Engineer: The target is a DUF6894 domain-containing protein from Methylobacterium: MSCYYFHFQVGSRLIRDTRGVELAEPGEIINCSEHIAVLLRRRACREPEWKEAIIHVEDKERRFSLFLPIARFAGAIPRLQA

The starting antibody Fv is: VH: QVQLLQSGAELVRPGASVTLSCKASGYDFTSVFTHWVKQTPVRGLDWIGAFLAGKDAMASNQKVKGRAILTADKSSSTAYMELRSLTSEDSAVYYCTRPGKGGAFYVWGTGTTVTVSS VL: DVLMTQTPLSLPVSLGGQASISCRSSQSLLTSRGNTYLEWYLQKPGQSPKLLIYKVSNRASGVPDRFSGSGSGTDFTLKISRVETEDLGVYYCFQSSSFPFTFGGGTKLEIK

Computed backbone of the complex, before any changes:
């Protein structure tokens, strides 16, 4: 288990995740990011500034980053580990 | 046949940038992460990061963040890695690779040698 | 970063002999999902790396059964029986159980 933080960049705003999520494997980071992207796409329907939102995932030690734009979400992301 | 064909050797000066290419064939390029790995005699193999062309998702090792930019062109099934602000420590062979069953790297590119010298 | 330490750095063997390569990780590679993402790669001179073993002990397609992987937690071993000239090169262990993904330093297998 490692703690990962899911920040949202919305225009010039950065909304920081201060709680984090405990995840067991690298593939769960992708799955969790996909879940959040679906929710943010629904928000973008009412709040257009969210249309180009980017999910930024990092670990506690800041050794890793994942950037995921939500604009291109139409479905599942394949696992990094298949 | 699944293949990853990499661009030829690069001779570059310190402080410059270089873009390496990795052309995929034989599979759905947009549905699979393309990973990048650096190799030097001293440090061996180092994982740089990965890019998923279908979603523009970029995973990266923070040791290289800001200097290694991963992109792709879906229409040509080509992955790119741009290395910025090059130093002699960036002299290496760079591989692209893709995962298969179990997440393991089943297919590797041919490698691109980058030499940074004055 | 998960440090992957391989021993030995160089391993001379006779043709037809046996080789054993150790890989130790600085933290357990067993995830809470019960997976251990430990792999072995061989890089022959002048070639790209090639997958031998994934998830500790599964041979990749086309890899002879004289290659076997074992281990758990932090300690892993690659064994090669009846070493042939095609087995020469550098062996790397690799973990993808946690980000960032990391390789071992390599073990050079050579004939003596």
């Amino acid at each position: 288990m490692s703690c990962y933080y899911f920040h949202f960049q919305v225009g010039s705003r950065l909304i920081r995740d201060t709680r984090g999520v405990e995840l067991a494997e690298p593939g769960e980071i992708i799955n969790c990011s996909e879940h959040i992207a679906v929710l943010l796409r629904r928000r973008a329907c009412r709040e257009p500034e969210w249309k180009e939102a980017i999910i930024h995932v990092e670990d506690k030690e800041r050794r890793f980053s994942l950037f995921l734009p939500i604009a291109r979400f139409a479905g599942a992301i394949p696992r990094l580990q298949a | 046949q699944v293949q990853l064909l990499q661009s030829g050797a690069e001779l570059v000066r310190p402080g410059a940038s270089v873009t390496l290419s990795c052309k995929a064939s034989g599979y759905d390029f947009t549905s699979v992460f393309t990973h990048w790995v650096k190799q030097t005699p001293v440090r061996g193999l180092d994982w740089i990061g990965a890019f998923l062309a279908g979603k523009d998702a970029m995973a990266s090792n923070q040791k290289v963040k800001g200097r290694a930019i991963l992109t792709a062109d879906k229409s040509s099934s080509t992955a790119y890695m741009e290395l910025r602000s090059l130093t002699s420590e960036d002299s290496a062979v760079y591989y692209c690779t893709r995962p298969g069953k179990g997440g393991a790297f089943y297919v590797w590119g041919t490698g691109t040698t980058v030499t940074v010298s004055s | 970063d998960v440090l992957m330490t391989q021993t030995p750095l160089s391993l001379p063997v006779s043709l037809g002999g046996q080789a054993s390569i150790s890989c130790r990780s600085s933290q357990s590679l067993l995830t809470s999902r019960g997976n251990t993402y430990l792999e072995w790669y061989l890089q022959k001179p002048g070639q790209s790396p090639k997958l031998l073993i994934y998830k500790v002990s599964n041979r990749a397609s086309g890899v002879p059964d004289r290659f076997s992987g074992s281990g758990s937690g932090t300690d892993f071993t690659l064994k090669i029986s009846r070493v042939e000239t095609e087995d020469l090169g550098v062996y790397y262990c690799f973990q993808s159980s946690s980000f960032p993904f990391t390789f071992g330093g390599g073990t050079k297998l050579e004939i003596k």

Where do they meet?

Analyst: The heavy chain lies along target strand Phe64 to Pro69 and loop Ile77 to Ala82, while the light chain surrounds target Glu25 and Pro26. All structures and binding effects here are inferred by computation, not observed. Numbering is sequential along each chain; binder residues are marked heavy or light, and the rest are the target's.

Engineer: Heavy Lys55 rests on Ile77, and heavy Ala57 grazes Leu66, Phe67 and Leu68. How does heavy K55L/A57Y affect the bound state?

Analyst: It is predicted to be greatly destabilised. No reliable pose emerges, so crowding of the strand by tyrosine is only a guess.

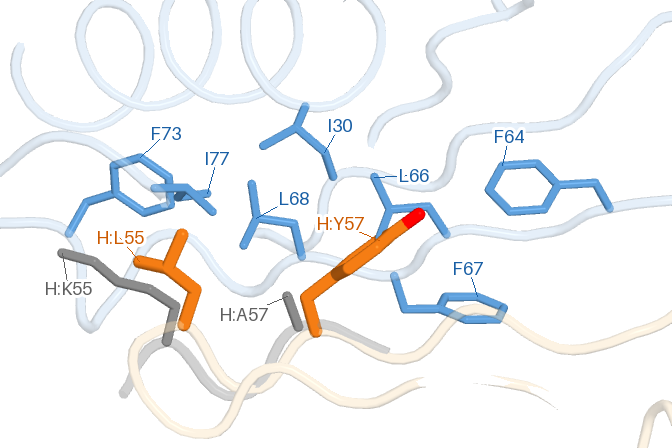
Heavy K55L/A57Y overlaid on the earlier pose near Leu68 and Ile77, with old side chains gray, new ones orange and target residues blue. The close-ups each come from a single predicted structure, whose polar contacts are dashed; a bond that most other predictions lack is treated as absent in the text.

Engineer: Heavy Asp56 touches Pro69 and salt-bridges Arg72. Does heavy D56Y damage binding?

Analyst: It does; predicted binding suffers. Tyrosine touches both residues but loses the salt bridge, the likely cost.

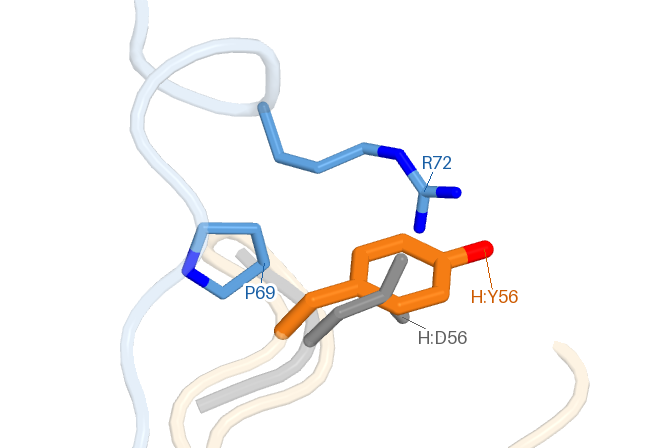
Heavy D56Y beside Pro69 and Arg72.

Engineer: Light Arg33 lies against Ala24 and Glu25 and salt-bridges Glu28. Tighter or looser after light R33I?

Analyst: Looser, by prediction. Isoleucine keeps only the Glu25 contact, suggesting this acidic patch prefers a positive partner.

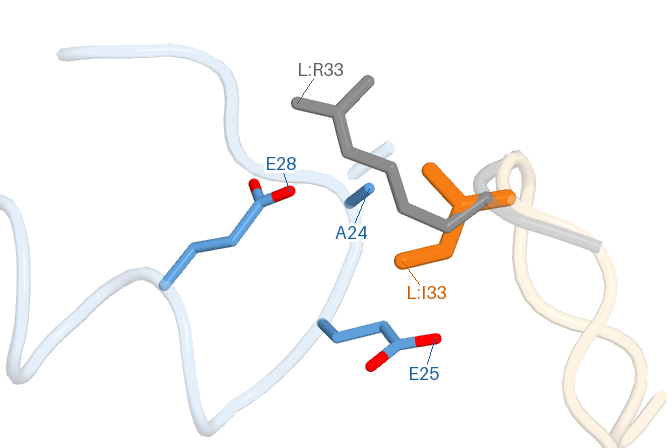
Light R33I beside Ala24, Glu25 and Glu28.

Engineer: Heavy Ser31 brushes Pro78, and light Asn35 hydrogen-bonds to Glu25. Is heavy S31R/light N35T worth it?

Analyst: Probably not; binding is predicted to fall sharply. Arginine still only brushes Pro78, and heavy His35 gains Leu80. Threonine loses Glu25, a plausible cause, though this step cannot separate the edits.

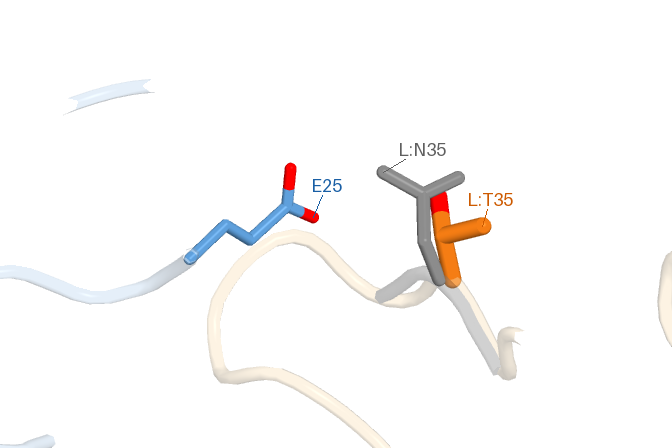
Light N35T near Glu25.

Engineer: Heavy Asp56 pairs with Arg72, while light Tyr37 hydrogen-bonds to Glu25 and touches Gln81. Would heavy D56T/light Y37R mature affinity?

Analyst: No, it severely erodes predicted affinity. Arginine salt-bridges Glu25 and keeps Gln81, but threonine retains only Pro69, and heavy Lys55 leaves Ile77. The new charge pair apparently cannot repay the losses.

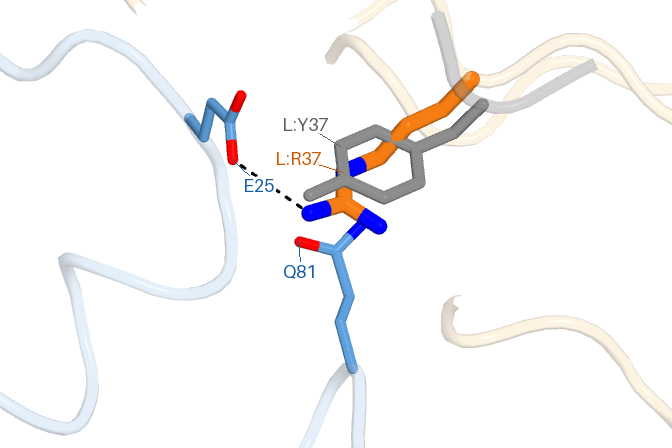
Light Y37R beside Glu25 and Gln81.

Engineer: What does heavy K55A, trimming the lysine on Ile77, do to the bound state?

Analyst: It is stabilised in the model, and this becomes the working design. Alanine merely skims Leu68, Pro69 and Arg72, so new contacts don't explain it. Removing a positive charge near Arg72 may help.

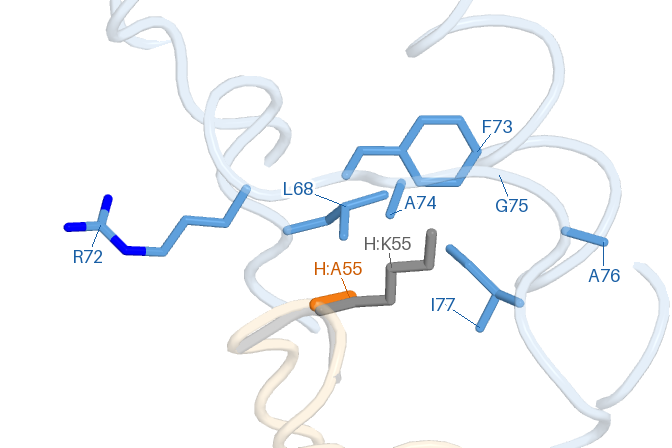
Heavy K55A near Leu68, Arg72 and Ile77.

Engineer: Light Ser96 hydrogen-bonds to Gln81, and light Phe99 nestles among Pro26, Ile29, Phe64 and Leu80. Assess whether light S96L/F99Y harms binding.

Analyst: It does; computed binding weakens. Tyrosine keeps those neighbours and adds Tyr4, and the heavy chain gains contacts. Leucine, however, meets Gln81 without hydrogen bonds, which may outweigh the extra packing.

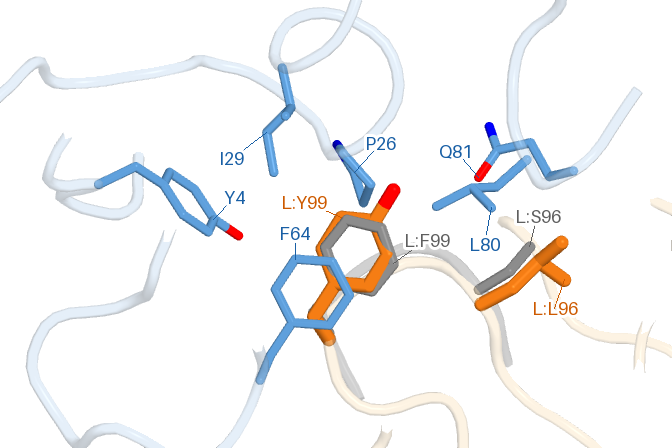
Light S96L/F99Y among Tyr4, Pro26, Phe64 and Gln81.

Engineer: Heavy Ser31 hardly reaches Pro78, and light Arg33 pairs with Glu28. Tighter or looser after heavy S31G/light R33N?

Analyst: Much looser, the prediction says. Glycine stays marginal, and asparagine touches only Glu25. Losing the salt bridge probably hurts again, and glycine may also slacken its loop.

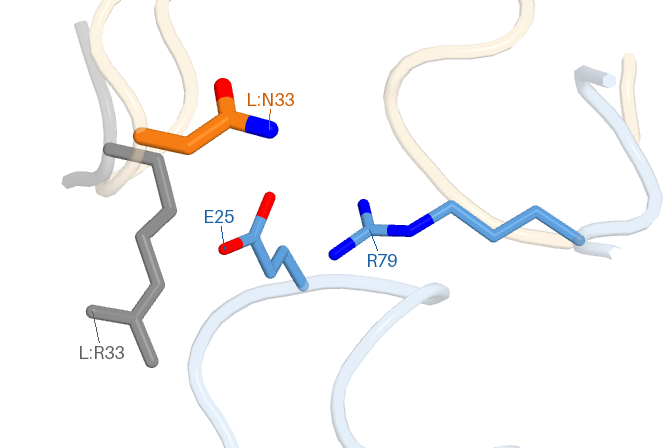
Light R33N near Glu25 and Arg79, with the old binder overlaid on the new pose.

Engineer: Heavy Val32 grazes Pro78, and heavy Phe33 sits against Ile30 and Leu80. Is heavy V32Y/F33W worthwhile?

Analyst: Probably, yes. A gain in binding is predicted, and both edits join the working design. Tryptophan keeps those contacts, adds Pro78 and hydrogen-bonds to its backbone; tyrosine finds no steady partner. Heavy Asp56 loses Pro69, and heavy Gln62 its bond to Ser65. The larger ring plausibly suits this hydrophobic patch, but neither edit is tested alone.

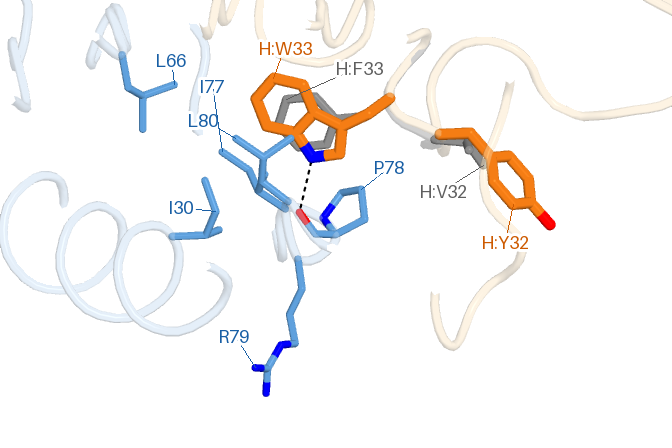
Heavy V32Y/F33W near Ile30, Pro78 and Leu80.

Engineer: Light Asn35 bonds to Glu25, and light Ser98 skims Pro26. Would light N35F/S98Y count as affinity-maturing?

Analyst: No, modelled affinity erodes. Tyrosine still only skims Pro26, and phenylalanine loses Glu25. Light Arg33 gains a salt bridge to Glu25, but other light-chain packing thins. The missing hydrogen bond is a likely contributor.

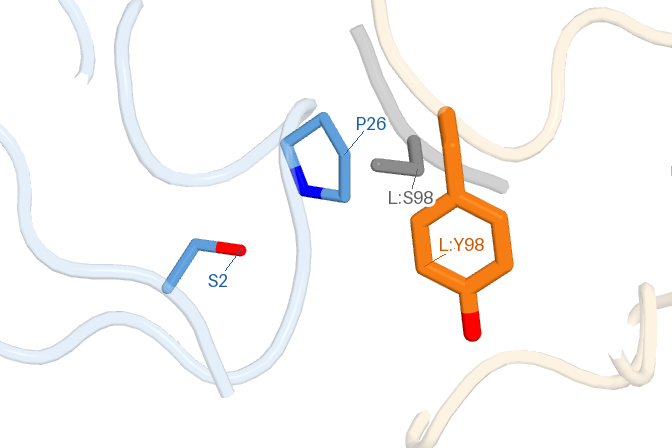
Light S98Y near Ser2 and Pro26.

Engineer: Light Ser32 touches Met1, and light Asn35 holds Glu25. How would you characterise the bound state after light S32D/N35L?

Analyst: Destabilised, by prediction. Aspartate hydrogen-bonds to the Met1 backbone and reaches Ala24, but leucine scarcely meets Glu25, and light Phe101 loses Pro26. Again, the asparagine's amide seems hard to replace.

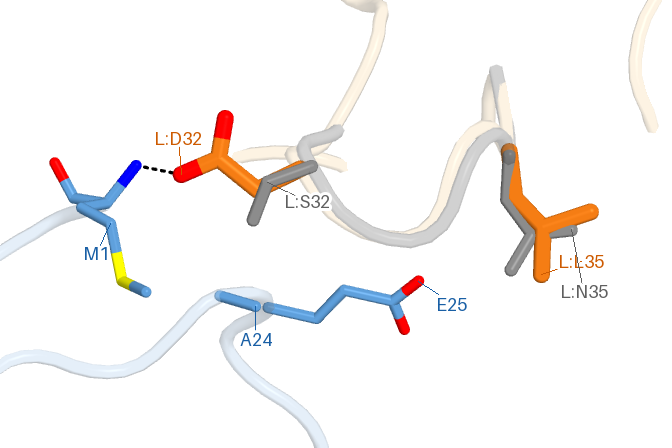
Light S32D/N35L beside Met1, Ala24 and Glu25.

Engineer: Heavy Ala50 just reaches Leu80, and heavy Met58 lies against Phe67, bonded backbone to backbone. Does heavy A50M/M58N damage binding?

Analyst: It doesn't; predicted binding improves, and the working design takes both. Methionine presses against Leu80, perhaps filling a gap, while asparagine preserves the Phe67 contacts. Heavy Ala59 gains Leu66, and heavy Gln62 and heavy Gly102 hydrogen-bond to Ser65 and Ala82 respectively. Heavy Trp33 releases Pro78, and light Phe99 releases Tyr4.

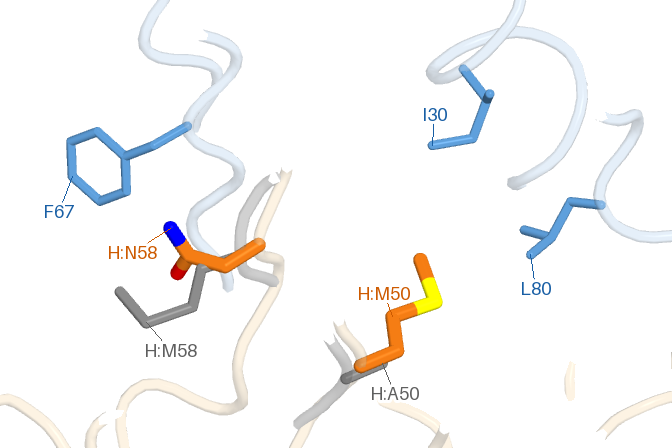
Heavy A50M/M58N near Ile30, Phe67 and Leu80.

Engineer: Heavy Asn58 now holds Phe67, and light Arg33 still pairs with Glu28. Tighter or looser after heavy N58M/light R33K?

Analyst: Neither, really, in the model, so the working design stands. Methionine keeps the backbone bond, and lysine keeps the salt bridge despite nearing positive Arg79. Those preserved interactions probably explain the tolerance.

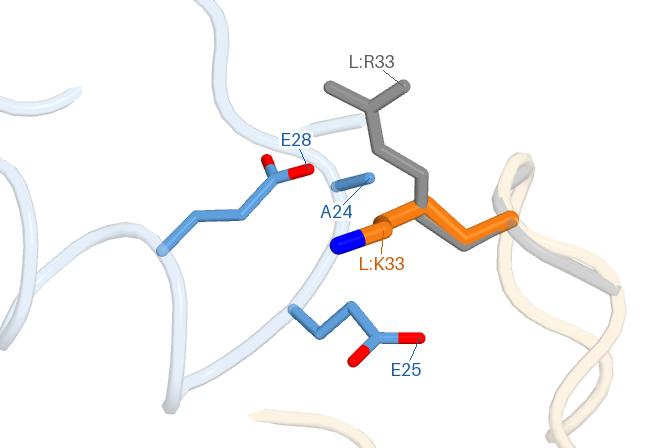
Light R33K beside Ala24, Glu25 and Glu28.

Engineer: Heavy Ser31 brushes Pro78, and heavy Ala59 tucks against Phe64 and Leu66. Is heavy S31L/A59M worth making?

Analyst: Probably not; a steep fall in binding is expected. There is no dependable pose to explain it, though methionine may be too bulky beside the strand.

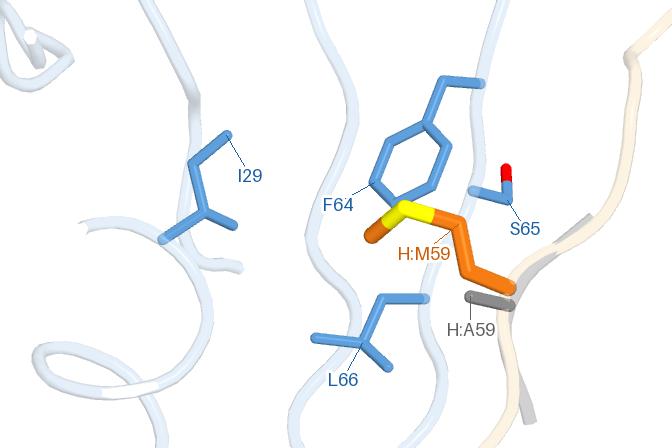
Heavy A59M overlaid on the earlier pose near Phe64 and Leu66.

Engineer: Heavy Ala57 skims Phe67, Leu68 and Pro69, and light Pro100 rests on Arg63. Would heavy A57L/light P100Q mature affinity?

Analyst: No, computed affinity declines. Leucine gains packing against Leu66 and Leu68, but glutamine nearly loses Arg63. Giving up proline's rigidity or adding bulk by the strand could be responsible.

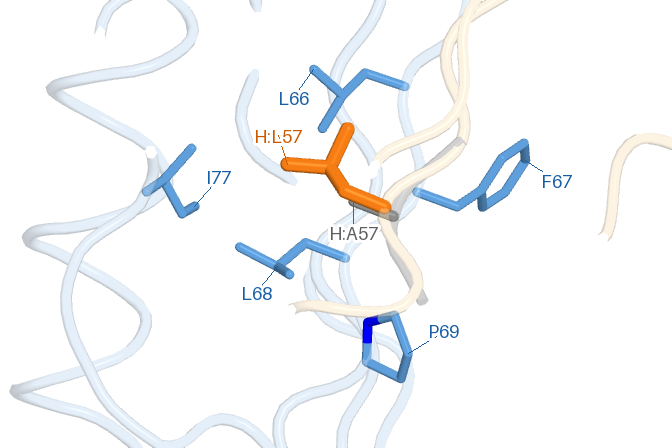
Heavy A57L beside Leu66 and Leu68.

Engineer: Heavy Lys101 grazes Ala82, and light Phe99 contacts Pro26, Ile29 and Phe64. What is the impact of heavy K101A/light F99L on the bound state?

Analyst: It is predicted to be destabilised. Alanine has no lasting contact, and leucine loses Ile29. Heavy Trp33 regains its Pro78 bond, but light Ser96 loses a bond to Gln81. Leucine may underfill the space the ring occupies.

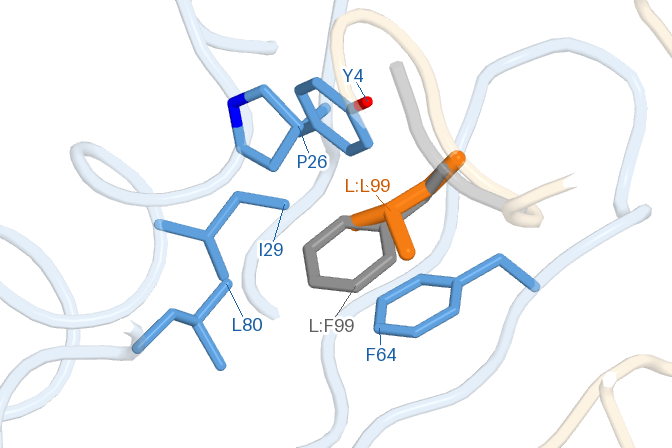
Light F99L among Pro26, Ile29 and Phe64.

Engineer: Which design comes out best?

Analyst: The one carrying heavy V32Y/F33W/A50M/K55A/M58N with the light chain unchanged, predicted to bind far better than the start: VH: QVQLLQSGAELVRPGASVTLSCKASGYDFTSYWTHWVKQTPVRGLDWIGMFLAGADANASNQKVKGRAILTADKSSSTAYMELRSLTSEDSAVYYCTRPGKGGAFYVWGTGTTVTVSS VL: DVLMTQTPLSLPVSLGGQASISCRSSQSLLTSRGNTYLEWYLQKPGQSPKLLIYKVSNRASGVPDRFSGSGSGTDFTLKISRVETEDLGVYYCFQSSSFPFTFGGGTKLEIK

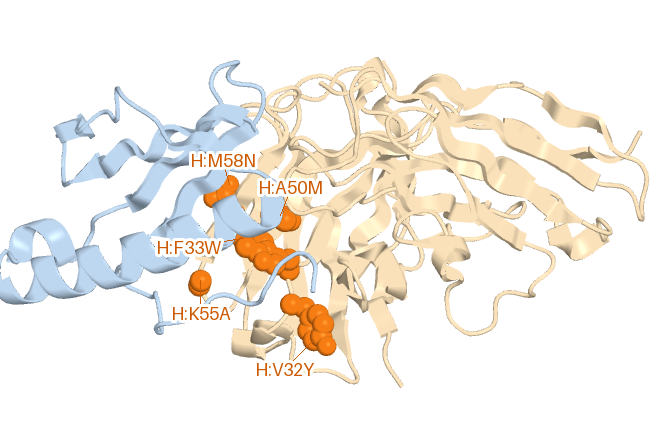
The final complex, with the target pale blue, the binder pale orange and changed side chains as orange spheres.

Engineer: So what does this target want from a binder?

Analyst: The predictions favor large hydrophobic side chains around Leu80, as heavy Trp33 and heavy Met50 supply, though each arrives with a companion edit. Along the strand, they favor backbone bonds from heavy positions 58, 60 and 62, alanine at heavy 55 and probably heavy 57 and 59, and acidic heavy Asp56 facing Arg72.

On the light chain, they favor a positive residue at 33 for Glu28, and hydrogen bonds from light Thr31, light Asn35 and light Tyr37 to Glu25 and from light Ser96 to Gln81. Aromatic light Phe99 covers Pro26, Ile29 and Phe64. They disfavor trading those polar partners for hydrophobic bulk, even when extra contacts appear elsewhere.